Side-chain changes in a minibinder against a phage tail protein

A tryptophan on a short helix near the N terminus is the most distinctive residue of this site on a phage tail protein. Beside it lies a stretch of strands and loops that mixes aromatic, polar and charged side chains.

Target sequence: MSETAAWSYTNVATVYPRVYDDWNSTWTTGTPYLIDCTWTANNEVAVDASGKEFTTNLIFFTELKRNGIDATMPKRDWYIARGDTTAQADPLKAGANVIKAVTEWDMSPFGEEPDYKILT

Starting binder: MSPRLRAILERFRQLPGGSDPEFRRVVEDRLEEIEDEARETGGSFDIPTAIAYAKRAAIEYLIRRERNQ

Folding the sequences together gives this model.
């Protein structure tokens, strides 16, 4: 965990992957996983992966690690919930939001690994 | 400036580039803006979020400085 992430990312969030099951031609929810992060409820105008403008609800800041171990990169259309909601397998019942975009920041000026902003 | 804000600024001073007076001003301005917004809305000054925003402002400054050199 980088020095600046340790100052800031003292909370957790739960990411719910969405995966396509080719055999059944259906979308399923993958195994949820935790990330160390912080968040804010901030209505910013942002651009999604297809270039469309939208207004954010929750913004999560993270290095995409859990207790110093690299976590999987979240993708658009996955779900994220504040706190540890892994006991709830259904992201909608967990109160999770749809991920609209993931933005990377280069932290190399500080000698640190990249930082990320997850827009929902 | 509050004591919590000063403690955060001290941490930033030790980062690469933190001895640059303009770097300090960029960080100070962002943190003060967040503290003022919290005061005006009756909210709490959230240290983890303030650090996340301030470090981005610092990185953007350093990238601009490098581009201008």

That tryptophan is the target's W7, and it meets the first and third helices of the 69-residue binder. The third helix also runs across the target's T40, F61, W105 and M107 to the loop holding P109 and F110. All structures and effects on binding described here come from computation, not experiment. Each round mutates the running best and is compared with it, and mutated positions always belong to the binder.

Round 1. D to E at position 46 and I to V at position 51 are computed to be strongly unfavorable. Before the change, the binder's loop residue D46 only grazes the target's T38, while I51 in helix 3 rests against the target's W7 and S8. The mutant cannot be placed reliably on the target. A shorter valine may cover the tryptophan less well, but the two mutations cannot be separated. The starting design stays.

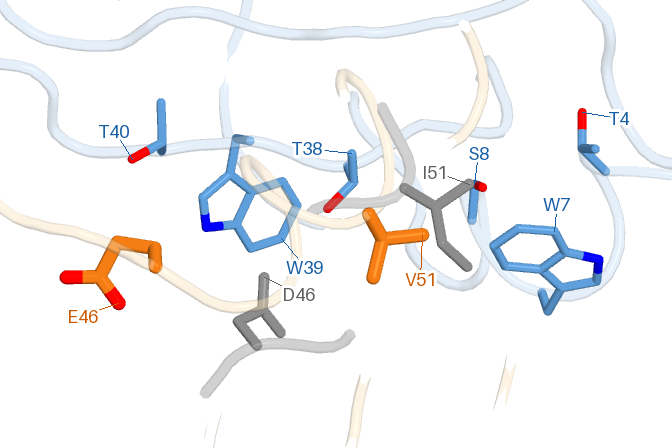
I to V at 51 and D to E at 46 near the target's W7, S8 and T38, with old side chains gray, new ones orange and target residues blue. These views use one predicted model apiece and draw its polar contacts as dashes; a bond that most other predictions lack is treated as absent in the text.

Round 2. With T to R at position 41, Y to K at position 53 and I to Y at position 59, the design ranks worse, and its binding geometry is uncertain. The binder's T41 has no lasting contact to lose. Its Y53, however, lies against the target's T40 and F61 and hydrogen bonds to N42 and E44, a combination lysine is unlikely to reproduce. Tyrosine may also fit poorly where the binder's I59 meets the target's M107, P109 and F110. None of these mutations is kept.

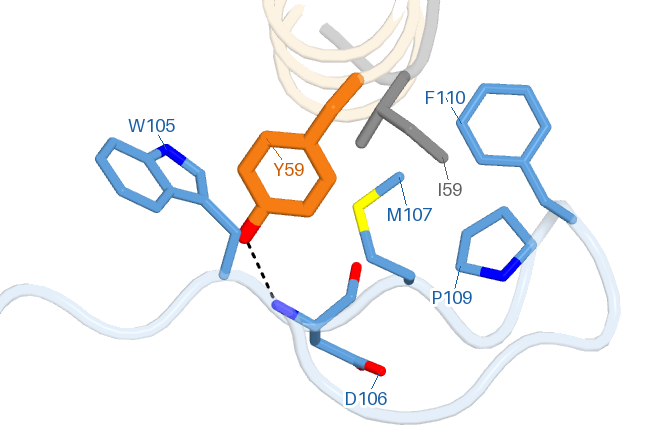
I to Y at 59, with the target's M107, P109 and F110.

Round 3. P to L at position 16 and R to E at position 56 give a better predicted binder. The binder's R56, in helix 3, puts a positive charge close to the target's K117. Glutamate keeps the contacts with the target's F61 and W105 and forms a salt bridge with K117, plausibly turning repulsion into attraction. Helix 1 changes partners too: position 16 moves from the target's F110 to E112, and the binder's R11 gains a salt bridge with the target's E3. Either mutation could contribute, and both enter the running best.

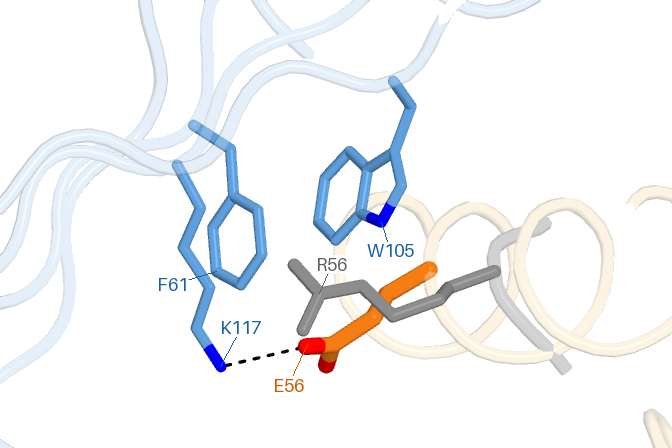
R to E at 56, with the target's F61, W105 and K117.

Round 4. The predicted effect of F to L at position 12, T to V at position 49 and I to M at position 51 is positive. In helix 3, the flexible M51 keeps isoleucine's contacts with the target's W7 and S8 and also reaches T4. The binder's V49 sits against the target's T40, as threonine does. In helix 1, L12 gives up phenylalanine's contact with the target's W7 and only brushes T4. Methionine's reach may help, though it is not tested alone. All three are carried forward.

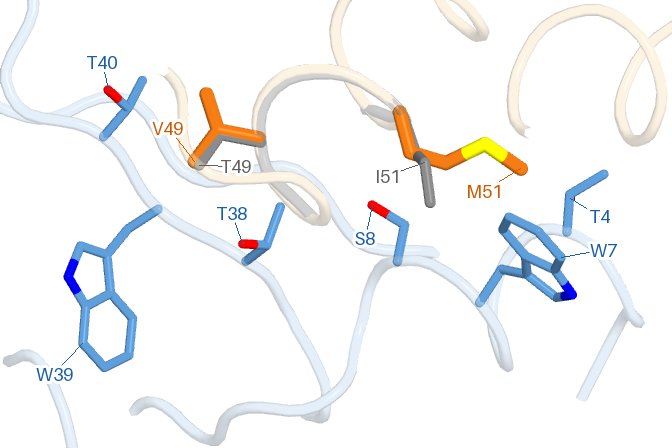
I to M at 51 and T to V at 49, with the target's T4, W7, S8 and T40.

Round 5. I to V at position 8, P to G at position 48 and A to P at position 52 rank far worse, with no dependable model of the complex. In the running best, the binder's I8 just skims the target's W7, while P48 and A52 both make backbone hydrogen bonds to the target's S8. A52 also touches the target's F61. Glycine may loosen the start of helix 3, and proline, lacking an amide hydrogen, may distort it further along. The mutations are dropped.

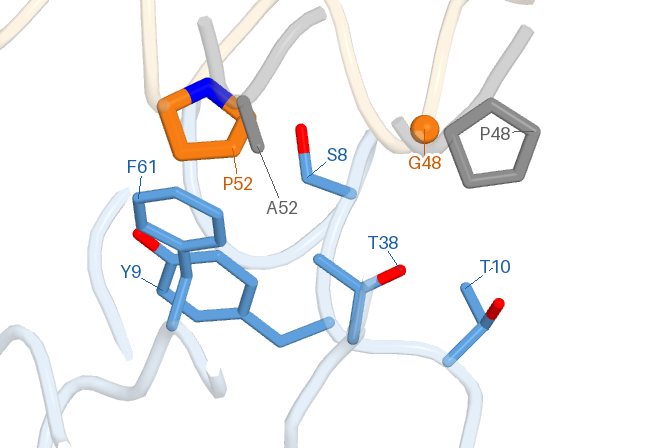
A to P at 52 and P to G at 48, with the target's S8, T38 and F61.

Round 6. Combining I to P at position 47 with A to P at position 52 is computed to be very unfavorable, and again no clear binding arrangement emerges. The binder's I47 makes no consistent contact, whereas A52 sits against the target's S8 and F61. Suspicion falls on position 52, which is shared with the previous round, and the running best stands.

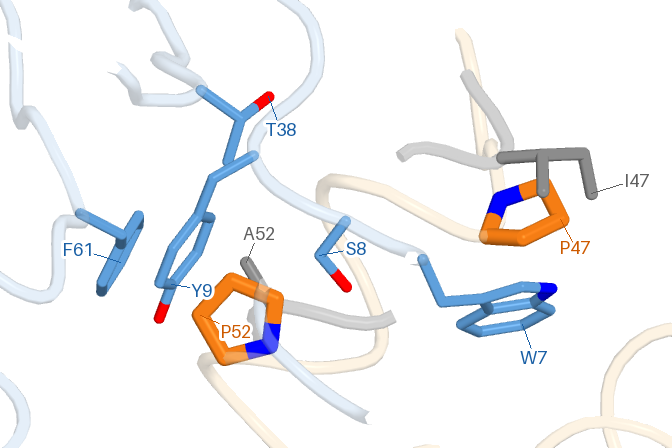
A to P at 52 and I to P at 47, with the target's W7, S8 and F61.

Round 7. I to P at position 47 and Y to M at position 53 make a poorer predicted binder. Position 47 stays out of the interface. The binder's M53 still touches the target's F61, but loses tyrosine's contact with T40 and its hydrogen bonds to N42 and E44. Methionine offers a nonpolar surface without a hydroxyl, which could explain the decline, although the proline may add to it. Neither is retained.

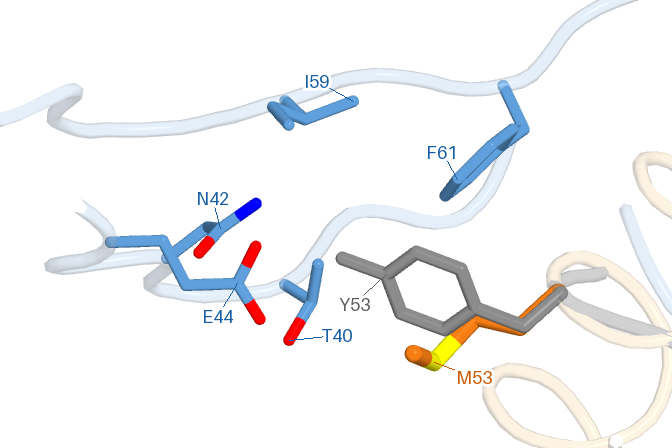
Y to M at 53, with the target's T40, N42, E44 and F61.

Round 8. With L to F at position 16, I to M at position 59 and E to Y at position 66, the design ranks better. Near the end of helix 3, Y66 touches the target's P109 as well as F110, where glutamate reaches only F110. An aromatic ring plausibly suits this nonpolar loop. The binder's F16 remains against the target's E112, and M59 keeps isoleucine's partners on the target, W105, M107 and D115. The gain comes despite the loss of A52's hydrogen bond to the target's S8 and some contact with T4. The three mutations join the running best together.

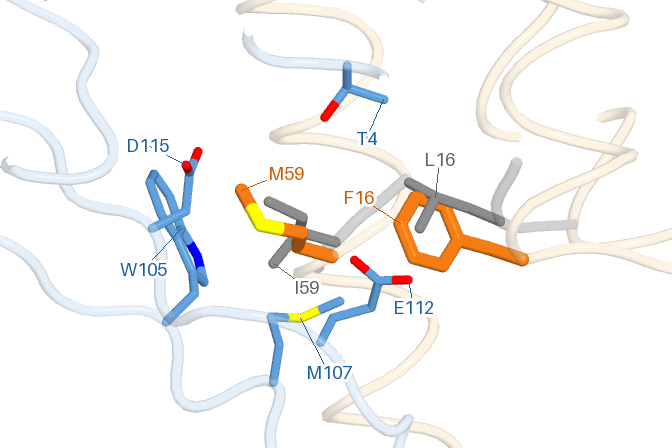
I to M at 59 and L to F at 16, with the target's W105, M107, E112 and D115.

Round 9. A to P at position 52 and M to Y at position 59 have a large negative predicted effect. The binder's P52 still meets the target's F61, while Y59 keeps the target's W105 and M107 but trades D115 for D106. The binder's K55 loses its salt bridge with the target's E63, and the binder's E60 and I63 lose contact with W105. This suggests that helix 3 is seated differently, whether through the proline or the bulky ring. Both are discarded.

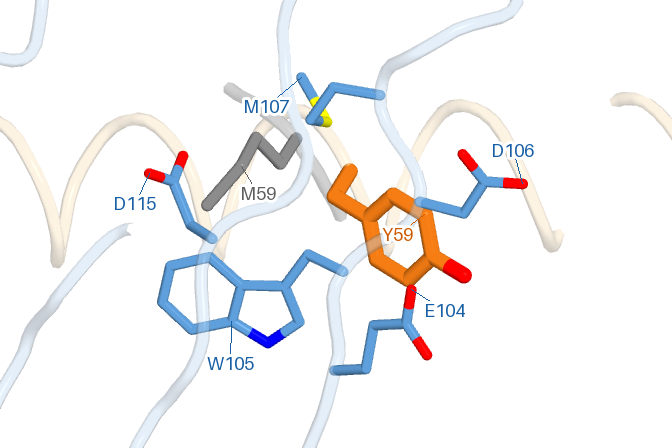
M to Y at 59, with the target's W105, D106, M107 and D115.

Round 10. A to E at position 7, P to G at position 48 and A to P at position 52 yield a much poorer predicted binder whose placement is unresolved. The binder's A7 has only glancing contact with the target's W7. The other two mutations repeat those of round 5 beside the target's S8 and F61, so a disturbed helix 3 is again a likely cause. The running best is unchanged.

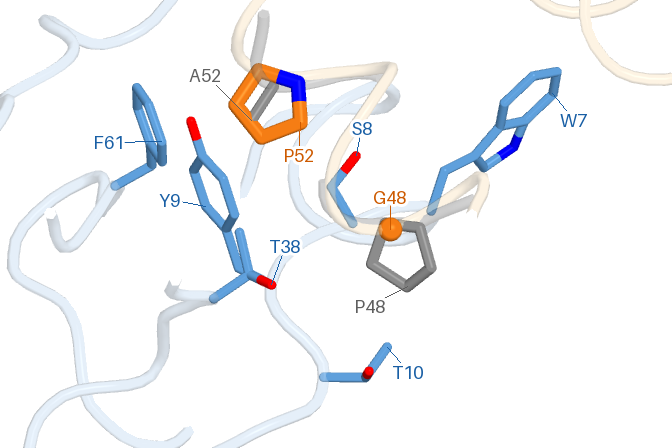
A to P at 52 and P to G at 48, with the target's W7, S8 and F61.

Round 11. The design carrying A to E at position 7, F to L at position 16 and M to Y at position 59 ranks worse. The binder's E7 makes fuller contact with the target's W7 than alanine does, but R11 loses its salt bridge with the target's E3. The new glutamate, one helical turn away, may compete for that arginine. L16 and Y59 keep the partners of the residues they replace, so the contacts say little about their share. These mutations are set aside.

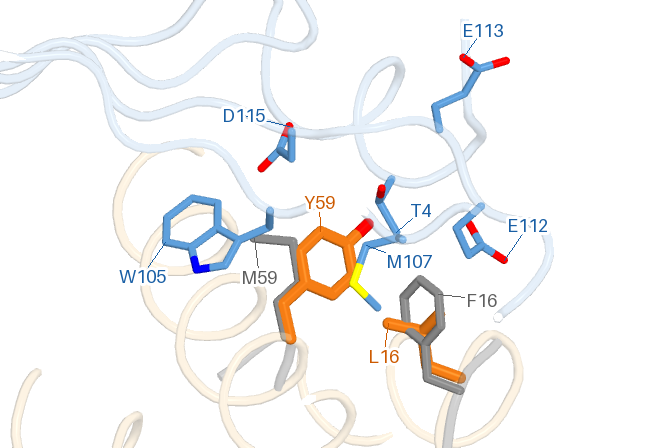
M to Y at 59 and F to L at 16, with the target's W105, M107, E112 and D115.

Round 12. A to E at position 7, I to P at position 47 and A to P at position 52 are computed to be highly unfavorable, leaving no trustworthy complex. Of the original residues, only A52 has a firm contact, with the target's F61. The other two mutations each appear in earlier designs that still dock and lose less ground, which points toward the proline at 52. Nothing is carried forward.

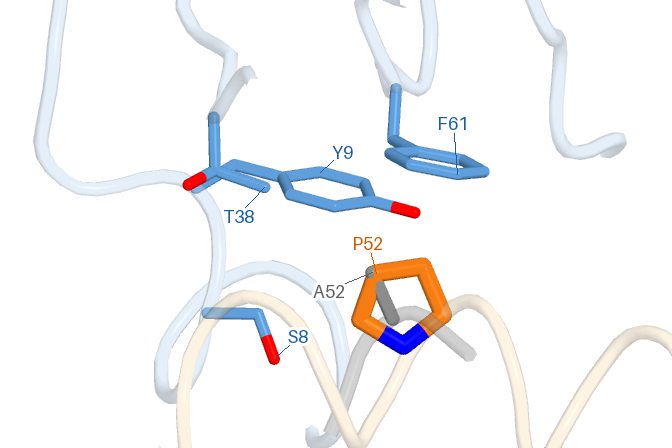
A to P at 52, with the target's S8, T38 and F61.

Round 13. For F to L at position 16, I to P at position 47 and E to L at position 60, the predicted effect is strongly negative. The binder's L16 still touches the target's E112, L60 replaces glutamate against the target's W105, and position 47 remains clear of the target. The binder's Y66 loses the target's P109, but such modest changes hardly explain so large a drop. The running best holds.

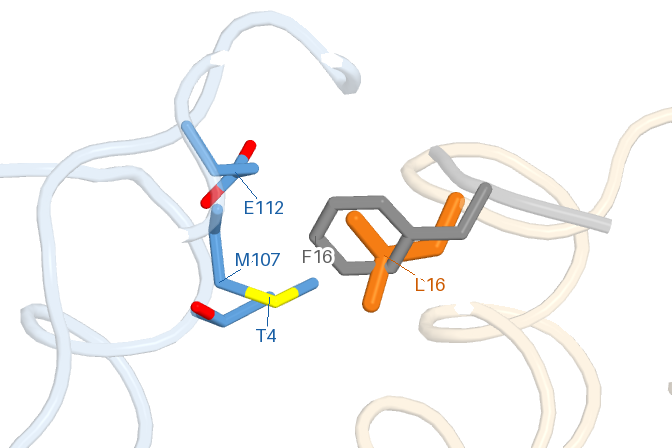
F to L at 16, with the target's T4, M107 and E112.

Round 14. I to V at position 8 and E to L at position 60 rank far worse. The binder's V8 keeps isoleucine's contact with the target's W7, and L60 keeps glutamate's with the target's W105. Leucine might seem a natural partner for tryptophan, yet both designs containing L60 fall sharply. The contacts do not show why, and the valine may share the blame here. Neither is adopted.

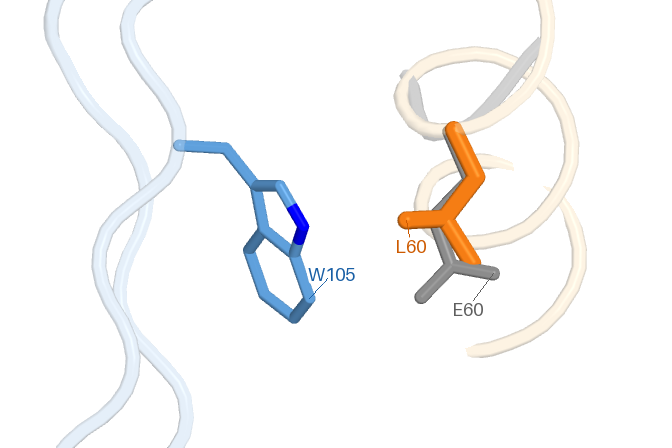
E to L at 60, with the target's W105.

Round 15. D to R at position 29, E to R at position 40 and A to P at position 52 produce a far poorer predicted binder that cannot be positioned with confidence. The two charge reversals are in helix 2, at residues that make no regular contact with the target. The proline again replaces the alanine against the target's F61 and is the likeliest cause, though the added positive charge could matter. The running best remains.

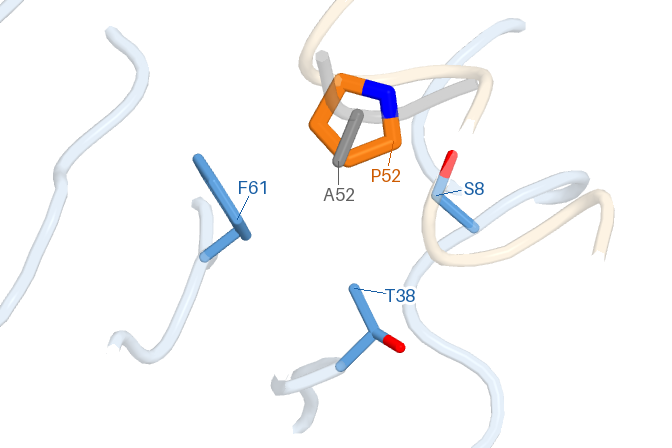
A to P at 52, with the target's S8, T38 and F61.

Round 16. R to Q at position 11, Y to L at position 53 and Y to E at position 66 are computed to be unfavorable. The binder's Q11 still touches the target's W7 but exchanges the salt bridge with E3 for a hydrogen bond. L53 keeps the target's F61 while losing T40, N42 and E44, and the binder's E66 keeps the target's F110 while losing P109. Each mutation gives something up, so the cost may be shared. None is kept.

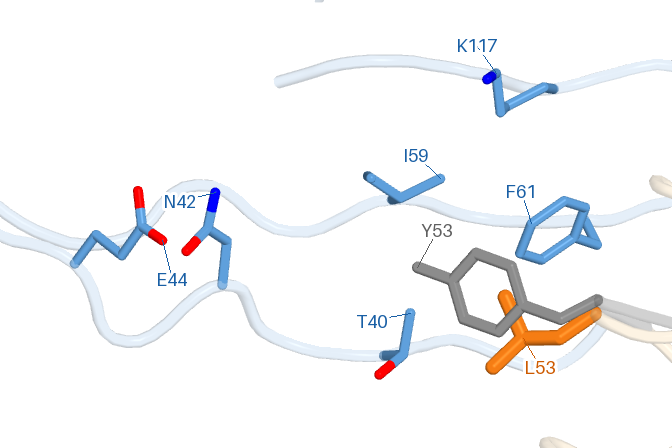
Y to L at 53, with the target's T40, N42, E44 and F61.

The best design overall is the one from round 8, which ranks far better than the start and has a confidently predicted interface. It differs from the start in carrying L12, F16, V49, M51, E56, M59 and Y66.

Final binder: MSPRLRAILERLRQLFGGSDPEFRRVVEDRLEEIEDEARETGGSFDIPVAMAYAKEAAMEYLIRRYRNQ

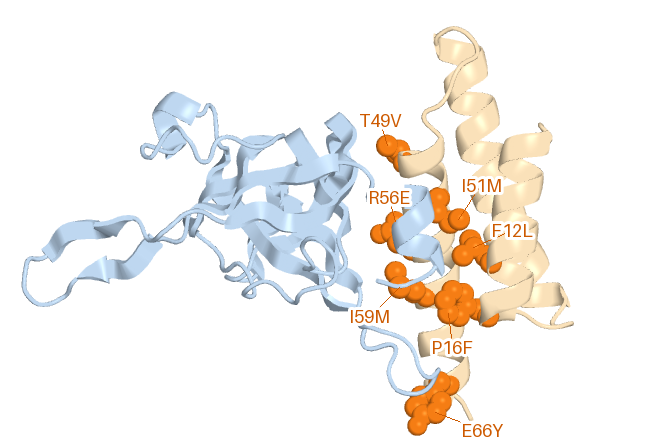
The whole final complex, with the target pale blue, the binder pale orange and side chains that differ from the start as orange spheres.

For this target, the predictions favor an unbroken helix 3 carrying most of the interface. Near its start, they favor proline at 48 against the target's S8, valine at 49 against T40, methionine at 51 against W7 and a small alanine at 52 against F61. Position 53 appears to need tyrosine, with a ring for the target's F61 and a hydroxyl for N42 and E44. Complementary charges are preferred: the binder's K55 with the target's E63 and D115, E56 with the target's K117, and, from helix 1, R11 with the target's E3. Further along, the preferred residues are a flexible methionine at 59 against the target's W105 and M107, glutamate at 60 beside W105, and tyrosine at 66 against P109 and F110. Phenylalanine at 16 adds contact with the target's E112.

The predictions argue most consistently against proline at 52. They also disfavor replacing the tyrosine at 53, tyrosine at 59, leucine at 60 and a positive charge facing the target's K117. Because every mutation is tested alongside others, each of these preferences remains an inference.